# Side-chain replacements in a nanobody against a Flavobacteriaceae sorting-domain protein

The target is a secretion system C-terminal sorting domain-containing protein from a Flavobacteriaceae bacterium.

Target sequence, possibly a single domain: MKHFLVLLFFVVSITIQANSNSFFAFSMSTTNQQDRLEFSIFPNPLKDQRLFIQSAGDQEKHIEIYNVLGEKKYEIITTNESILLGELPSGIYIFKLEQNGMKGLKRLVIP

Starting nanobody (VHH): QVQLQESGGGLVQPGGSLRLSCAASGTRLSLLELGWYRQAPGKERELVASITFEGDTNYAESVEGRFTISRDNVKNTLYLQMNSLKPEDTAMYYCRDELLGSWGQGTQVTVSS

The predicted pose of the binder on its target:
């Protein structure tokens, strides 16, 4: 009886995969999208020199900020939830975050 | 000032191929999120393909399996390889810098029997 319940669970799993091949392929595609780093930066445009970074974890953040020409203007490695950007002139910047082996970009506006 | 310049459009028969190029200046493509858009007469501009700075790609359902987006960071150029072209692919094609918001001026693709 108990071994048959384990077998039924296994058979149901196989049947679901066989009947939903298109769903399985779709699920594999959406799983690949979850490897992208999800985060936000705020306030954007920047108000008071302090930029907050909201991400899914509290792991170490490697932050690089580039001007539109691709020149790096700021770099920090931190676990803090915010950084101070008082040294950057007004302009449009590329904000790059690396965290837990994943990377992402945001447009940053410093008025 | 970011500038994007498309080329490679033209007249082609159904089933043919074209490769579009988008040359960038005033920035590094390796730091951008990029896309190809198209606009047929009387229609809204639509996303055709996109590529993240890490190389992840996404395609409109209507072009998946026929079109390939790619980039060459050394040449600072974005590409769209278009195979198995159909009359419904006729449009003005634009490249876009999704991160900074710049647009190219477009290149015409006409698929006609």
């Amino acid at each position: 009886m108990k071994h048959f319940l384990v077998l039924l669970f296994f058979v149901v799993s196989i049947t679901i995969q066989a009947n939903s091949n298109s769903f399985f392929a779709f699920s594999m595609s959406t799983t690949n999208q979850q490897d992208r780093l999800e985060f936000s930066i705020f306030p954007n445009p920047l108000k008071d020199q302090r930029l907050f970074i909201q991400s899914a974890g509290d792991q170490e953040k490697h932050i690089e900020i580039y001007n539109v020409l691709g020149e790096k203007k700021y770099e920090i490695i931190t676990t803090n939830e915010s950084i101070l950007l008082g040294e950057l002139p007004s302009g449009i910047y590329i904000f790059k975050l690396e965290q837990n082996g994943m990377k992402g970009l945001k447009r940053l506006v410093i008025p | 000032q970011v500038q994007l310049q498309e080329s490679g459009g033209g007249l082609v028969q159904p089933g043919g191929s074209l490769r579009l190029s988008c040359a960038a200046s005033g920035t590094r493509l390796s730091l951008l999120e990029l896309g190809w858009y198209r606009q047929a007469p009387g229609k809204e501009r639509e996303l055709v393909a996109s590529i993240t700075f890490e190389g992840d790609t996404n395609y409109a359902e209507s072009v998946e399996g026929r079109f390939t987006i790619s980039r060459d960071n050394v040449k600072n150029t974005l590409y769209l390889q278009m195979n198995s072209l159909k009359p419904e692919d006729t449009a003005m094609y634009y490249c876009r810098d999704e991160l900074l918001g710049s647009w190219g001026q477009g290149t015409q693709v006409t698929v006609s029997s």

The site comprises target strand residues Y66, I92, I94, K96 and K103 to R107, and loop residues D35, R36, V68, L69 and G70. Numbering is sequential along each chain and follows no antibody scheme. Residues belong to the nanobody unless identified as the target's. All structures and binding effects described here are computed, not measured.

## Round 1: T27W

T27W, in CDR1, is predicted to impair binding severely. T27 hydrogen-bonds to the backbone of target V68, whereas the variant has no reliable pose. Losing the hydroxyl, adding a bulky ring, or both may be responsible.

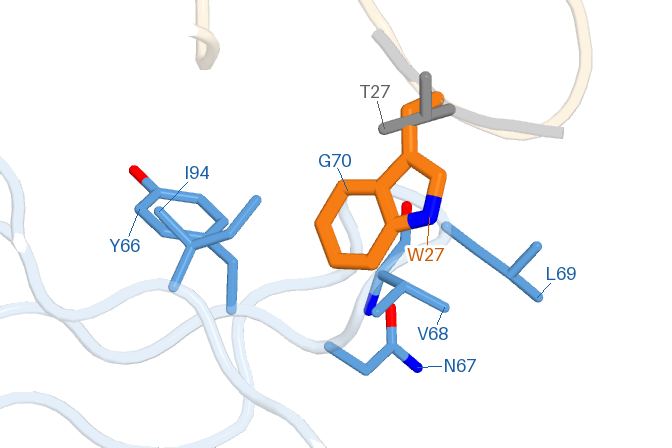
T27W overlaid on the earlier pose, with the old side chain gray, the new one orange and target residues, including V68 to G70, blue. Each close-up shows one of several predicted models, with close polar atoms joined by dashes; the text counts only contacts that most of the models share.

## Round 2: T27I

T27I scores below the starting design. Isoleucine, branched like threonine but without a hydroxyl, trades the hydrogen bond for packing against target V68. The pose shifts, and R28 and L99 lose their packing against target G70 and R107, respectively. Both replacements at position 27 suggest that the hydroxyl helps position CDR1.

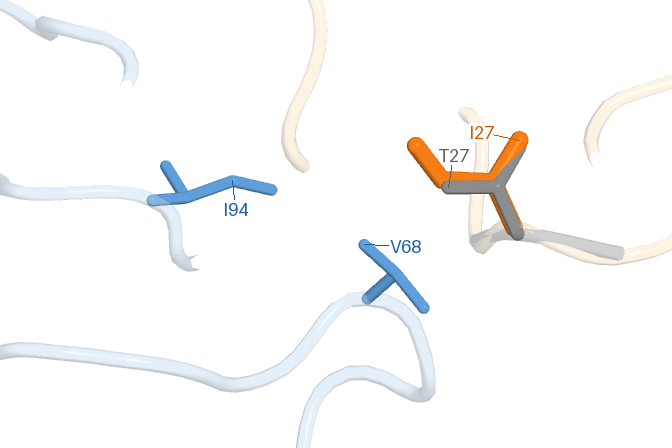
T27I beside target V68 and I94, with the old binder overlaid on the new pose.

## Round 3: F53M and L100N

F53M with L100N scores far below the starting design and cannot be placed with confidence. In CDR2, F53 had lain along target K103 to L105, while L100 in CDR3 met target V68 and R107. Removing the ring or making position 100 polar could each disrupt that packing.

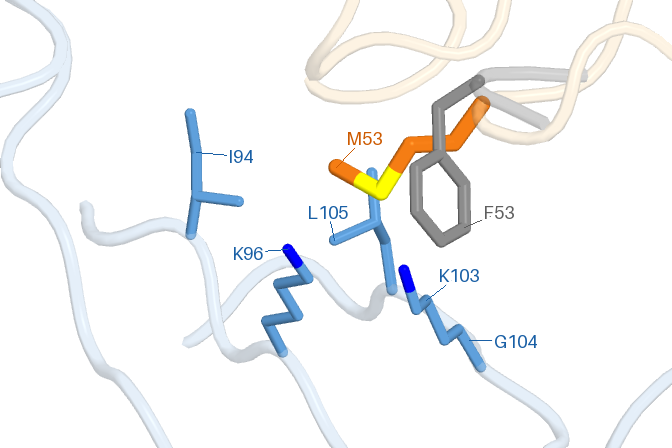
F53M on the earlier pose, near target K103 to L105.

## Round 4: G26E

G26E, in CDR1, is predicted to improve binding and becomes the running best. Glutamate only grazes target V68 and L69, as glycine did. Elsewhere, E33 gains a salt bridge to target R36, so the benefit may be indirect.

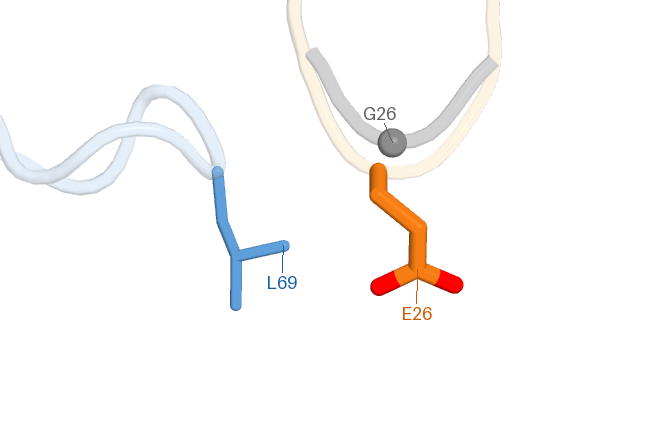
G26E beside target L69.

## Round 5: R28T and D56S

R28T with D56S scores below the running best. R28 packed against target G70 and hydrogen-bonded to its backbone, but T28 only brushes that loop. In CDR2, S56 removes a negative charge near target D35, and E54 gains a salt bridge to target K103. These changes apparently fail to offset the lost loop contacts and the loss of L100 packing against target I94.

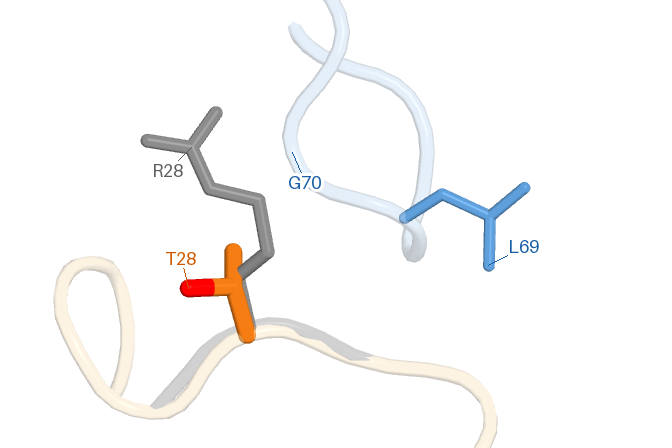
R28T near target L69 and G70, with the old binder overlaid on the new pose.

## Round 6: R28T and S30R

R28T with S30R scores about level with the running best and is not kept. Here T28 forms a backbone-to-backbone hydrogen bond with target V68 and rests against target L69. R30 takes over the bond to the target G70 backbone, where S30 had no lasting contact. The pose shifts, however, and L31, F53 and L100 lose packing against target G70, G104 and I94, respectively, perhaps cancelling the gains.

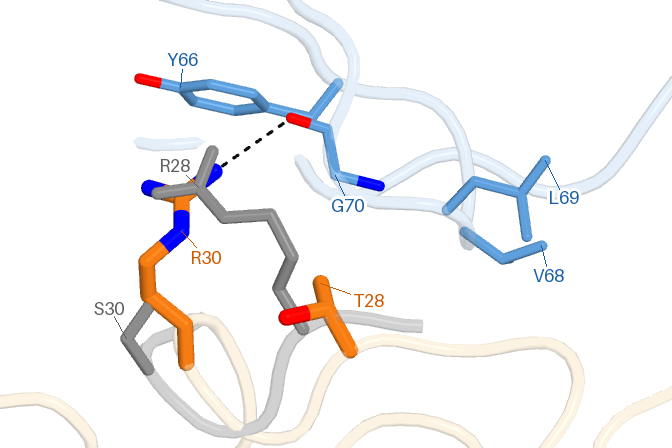
R28T and S30R with target Y66 and V68 to G70.

## Round 7: S30R and L32A

Combining S30R and L32A in CDR1 is predicted to impair binding greatly, and no dependable pose emerges. S30 had no stable contact and L32 only skimmed target I94 and L105, so the contacts do not explain the drop.

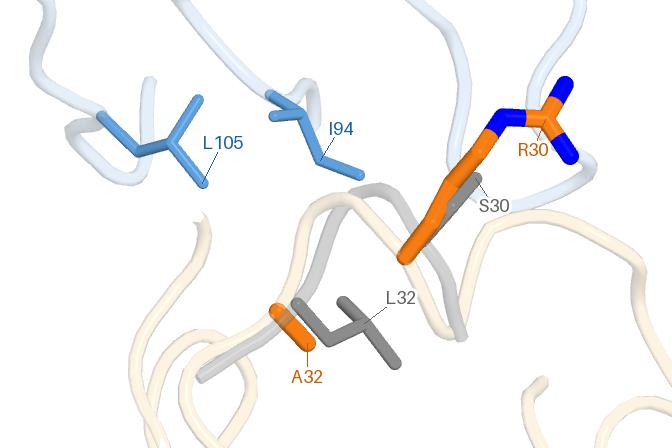
S30R and L32A on the earlier pose, near target I94 and L105.

## Round 8: R28Y and L32W

R28Y with L32W scores far below the running best, leaving the binding mode uncertain. The pair removes the arginine that bonded to target G70 and puts two large rings into CDR1. Crowding is plausible, but neither replacement is tested alone.

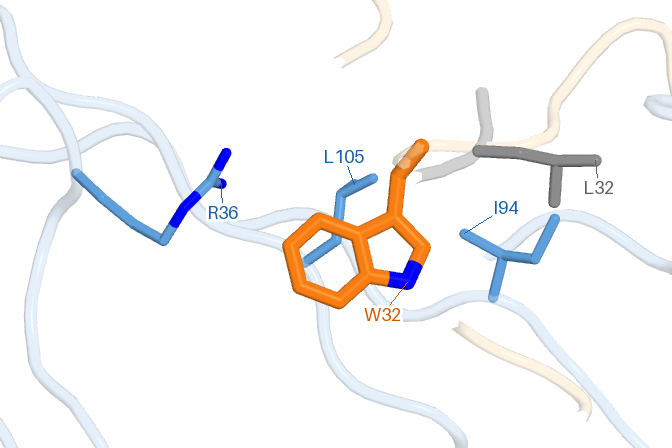
L32W on the earlier pose, near target R36, I94 and L105.

## Round 9: R28T and L32A

R28T with L32A scores above the running best, and both are carried forward alongside E26. T28 exchanges the arginine's bond to target G70 for a main-chain hydrogen bond with target V68, and packs against target L69 and G70. A32 makes only marginal contact with target L105, while L31 and L100 lose packing against target G70 and I94, respectively. Neither replacement helped in its earlier pairings, suggesting that the two smaller side chains together let CDR1 settle against the target loop.

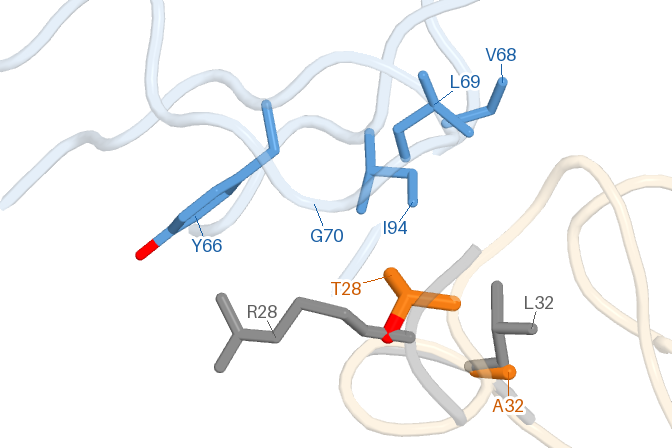
R28T and L32A with target Y66, V68 to G70 and I94.

## Round 10: E26S and L99F

E26S with L99F is predicted to impair binding sharply and yields no trustworthy pose. E26 was peripheral, whereas L99 in CDR3 sat against target I94 and L105 to R107. A poor fit of the larger, rigid ring is the likelier cause, though it is not isolated.

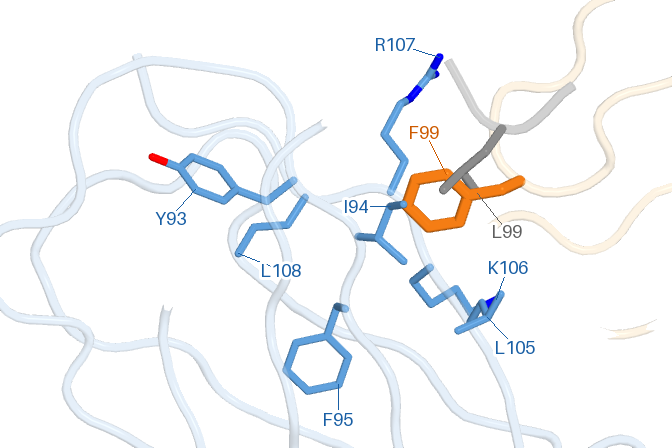
L99F among target residues including I94 and L105 to R107.

## Round 11: F53Y and L100I

F53Y with L100I scores below the running best. Y53 hydrogen-bonds to and packs against target K96, retaining target K103 and L105 but losing G104. I100 keeps the contact with target V68 and the backbone hydrogen bond to target R107, but packs against target I92 instead of R107. The pose shifts, suggesting that even conservative changes here disturb the fit more than an added hydrogen bond repays.

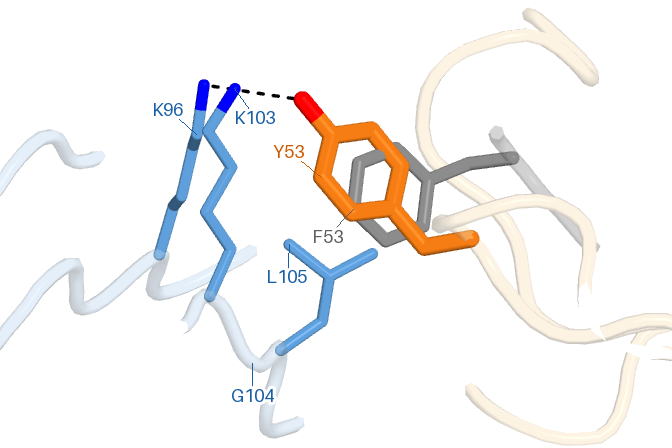
F53Y with target K96 and K103 to L105.

## Round 12: F53L and L99K

The pair F53L and L99K scores far below the running best and has no well-defined pose. Both original residues packed along the target strand from K103 to R107. Leucine offers less surface than phenylalanine, and lysine would bring a positive charge near target K106 and R107; either could contribute.

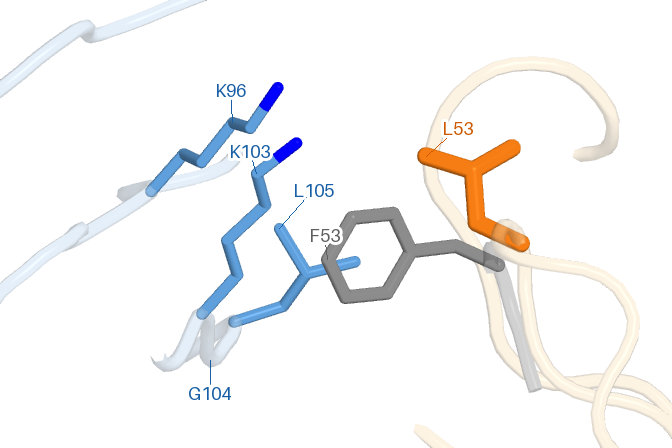
F53L on the earlier pose, near target K96 and K103 to L105.

## Round 13: E26G and S30R

E26G with S30R is predicted to improve binding, and this variant becomes the running best. The restored G26 remains at the fringe of target V68 and L69. R30 adds a hydrogen bond to the target G70 backbone that serine lacked, and T27 gains packing against target V68. Arginine's long, hydrogen-donating side chain suits a backbone carbonyl, although its effect cannot be separated from that of E26G. Given rounds 6 and 7, any benefit may depend on having both T28 and A32.

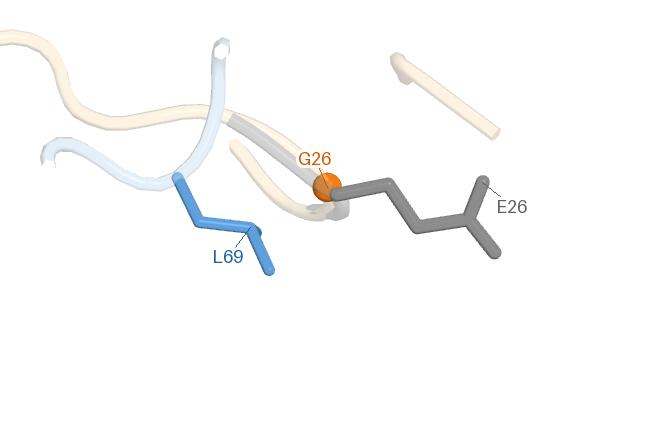
E26G beside target L69.

## Round 14: R30Y and L31E

R30Y with L31E is predicted to impair binding heavily, and the complex cannot be modelled reliably. R30 had bonded to target G70, and L31 had rested against target Y66 and I94. Tyrosine may not reproduce that bond, and a carboxylate probably suits the nonpolar patch poorly.

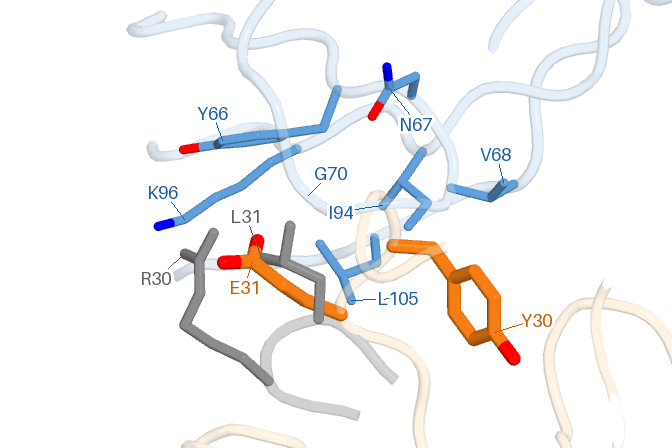
R30Y and L31E on the earlier pose, near target Y66, G70 and I94.

## Round 15: L31Y and L100D

L31Y with L100D scores far below the running best, without a credible pose. Tyrosine may be too large for the leucine's place against target Y66 and I94. Aspartate could in principle pair with target R107, but it sacrifices the nonpolar surface that met target V68 and R107.

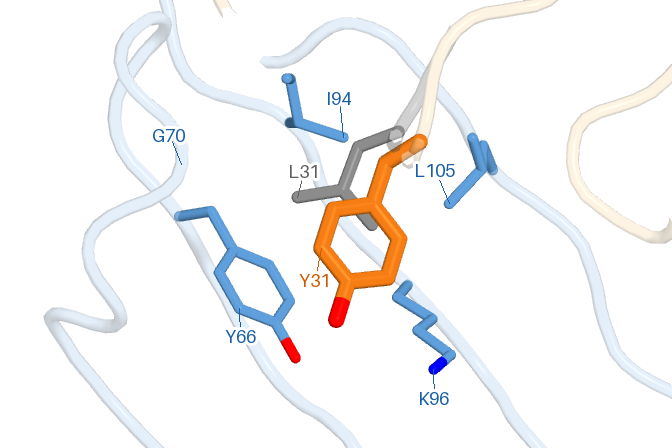
L31Y on the earlier pose, near target Y66 and I94.

## Round 16: E33L

E33L, in CDR1, is predicted to impair binding severely, and its placement is unresolved. E33 has only glancing contact with target L105 in the running best, which does not explain the result. Its salt bridge to target R36 in round 4 hints at an electrostatic role.

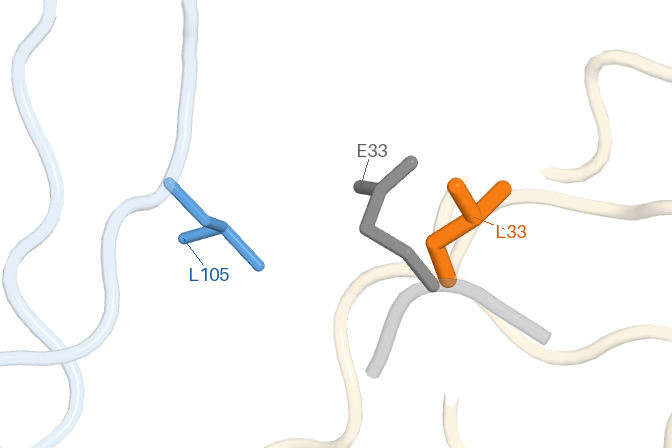
E33L on the earlier pose, beside target L105.

## Round 17: E54M and L99F

E54M with L99F scores far below the running best and gives no reliable pose. E54 lay against target K103, where its negative charge may help. Both variants containing L99F fare badly, which suggests that target I94 and L105 to R107 accommodate leucine better, although each carries a second replacement.

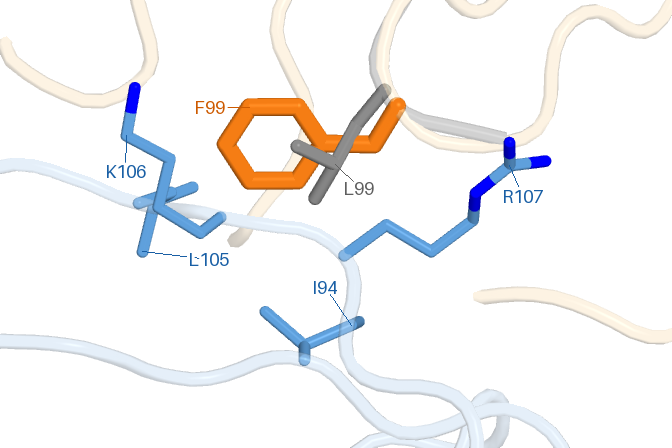
L99F on the earlier pose, near target I94 and L105 to R107.

## Final design and target preferences

The best design comes from round 13. It carries R28T, S30R and L32A, scores far above the start and has a confidently predicted interface.

Final sequence: QVQLQESGGGLVQPGGSLRLSCAASGTTLRLAELGWYRQAPGKERELVASITFEGDTNYAESVEGRFTISRDNVKNTLYLQMNSLKPEDTAMYYCRDELLGSWGQGTQVTVSS

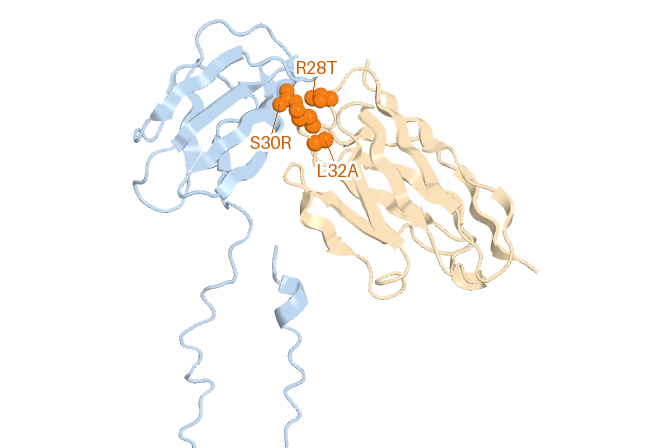
The final complex, with the target pale blue, the binder pale orange and the side chains that differ from the start as orange spheres.

The predictions favor a CDR1 that hydrogen-bonds to the backbone of the target's V68 to G70 loop, using threonines at 27 and 28 and arginine at 30, accompanied by a small alanine at 32. Nonpolar side chains carry most of the remaining interface: L31 against target Y66 and I94, F53 against target K96 and K103 to L105, L99 against target I94 and L105 to R107, and L100 against target V68 and R107.

They also favor keeping E33 and, less certainly, E54. They disfavor losing the hydroxyl at 27, adding aromatic bulk to CDR1 or position 99, and placing polar or charged residues at 31, 99 or 100, although most of this evidence comes from paired replacements.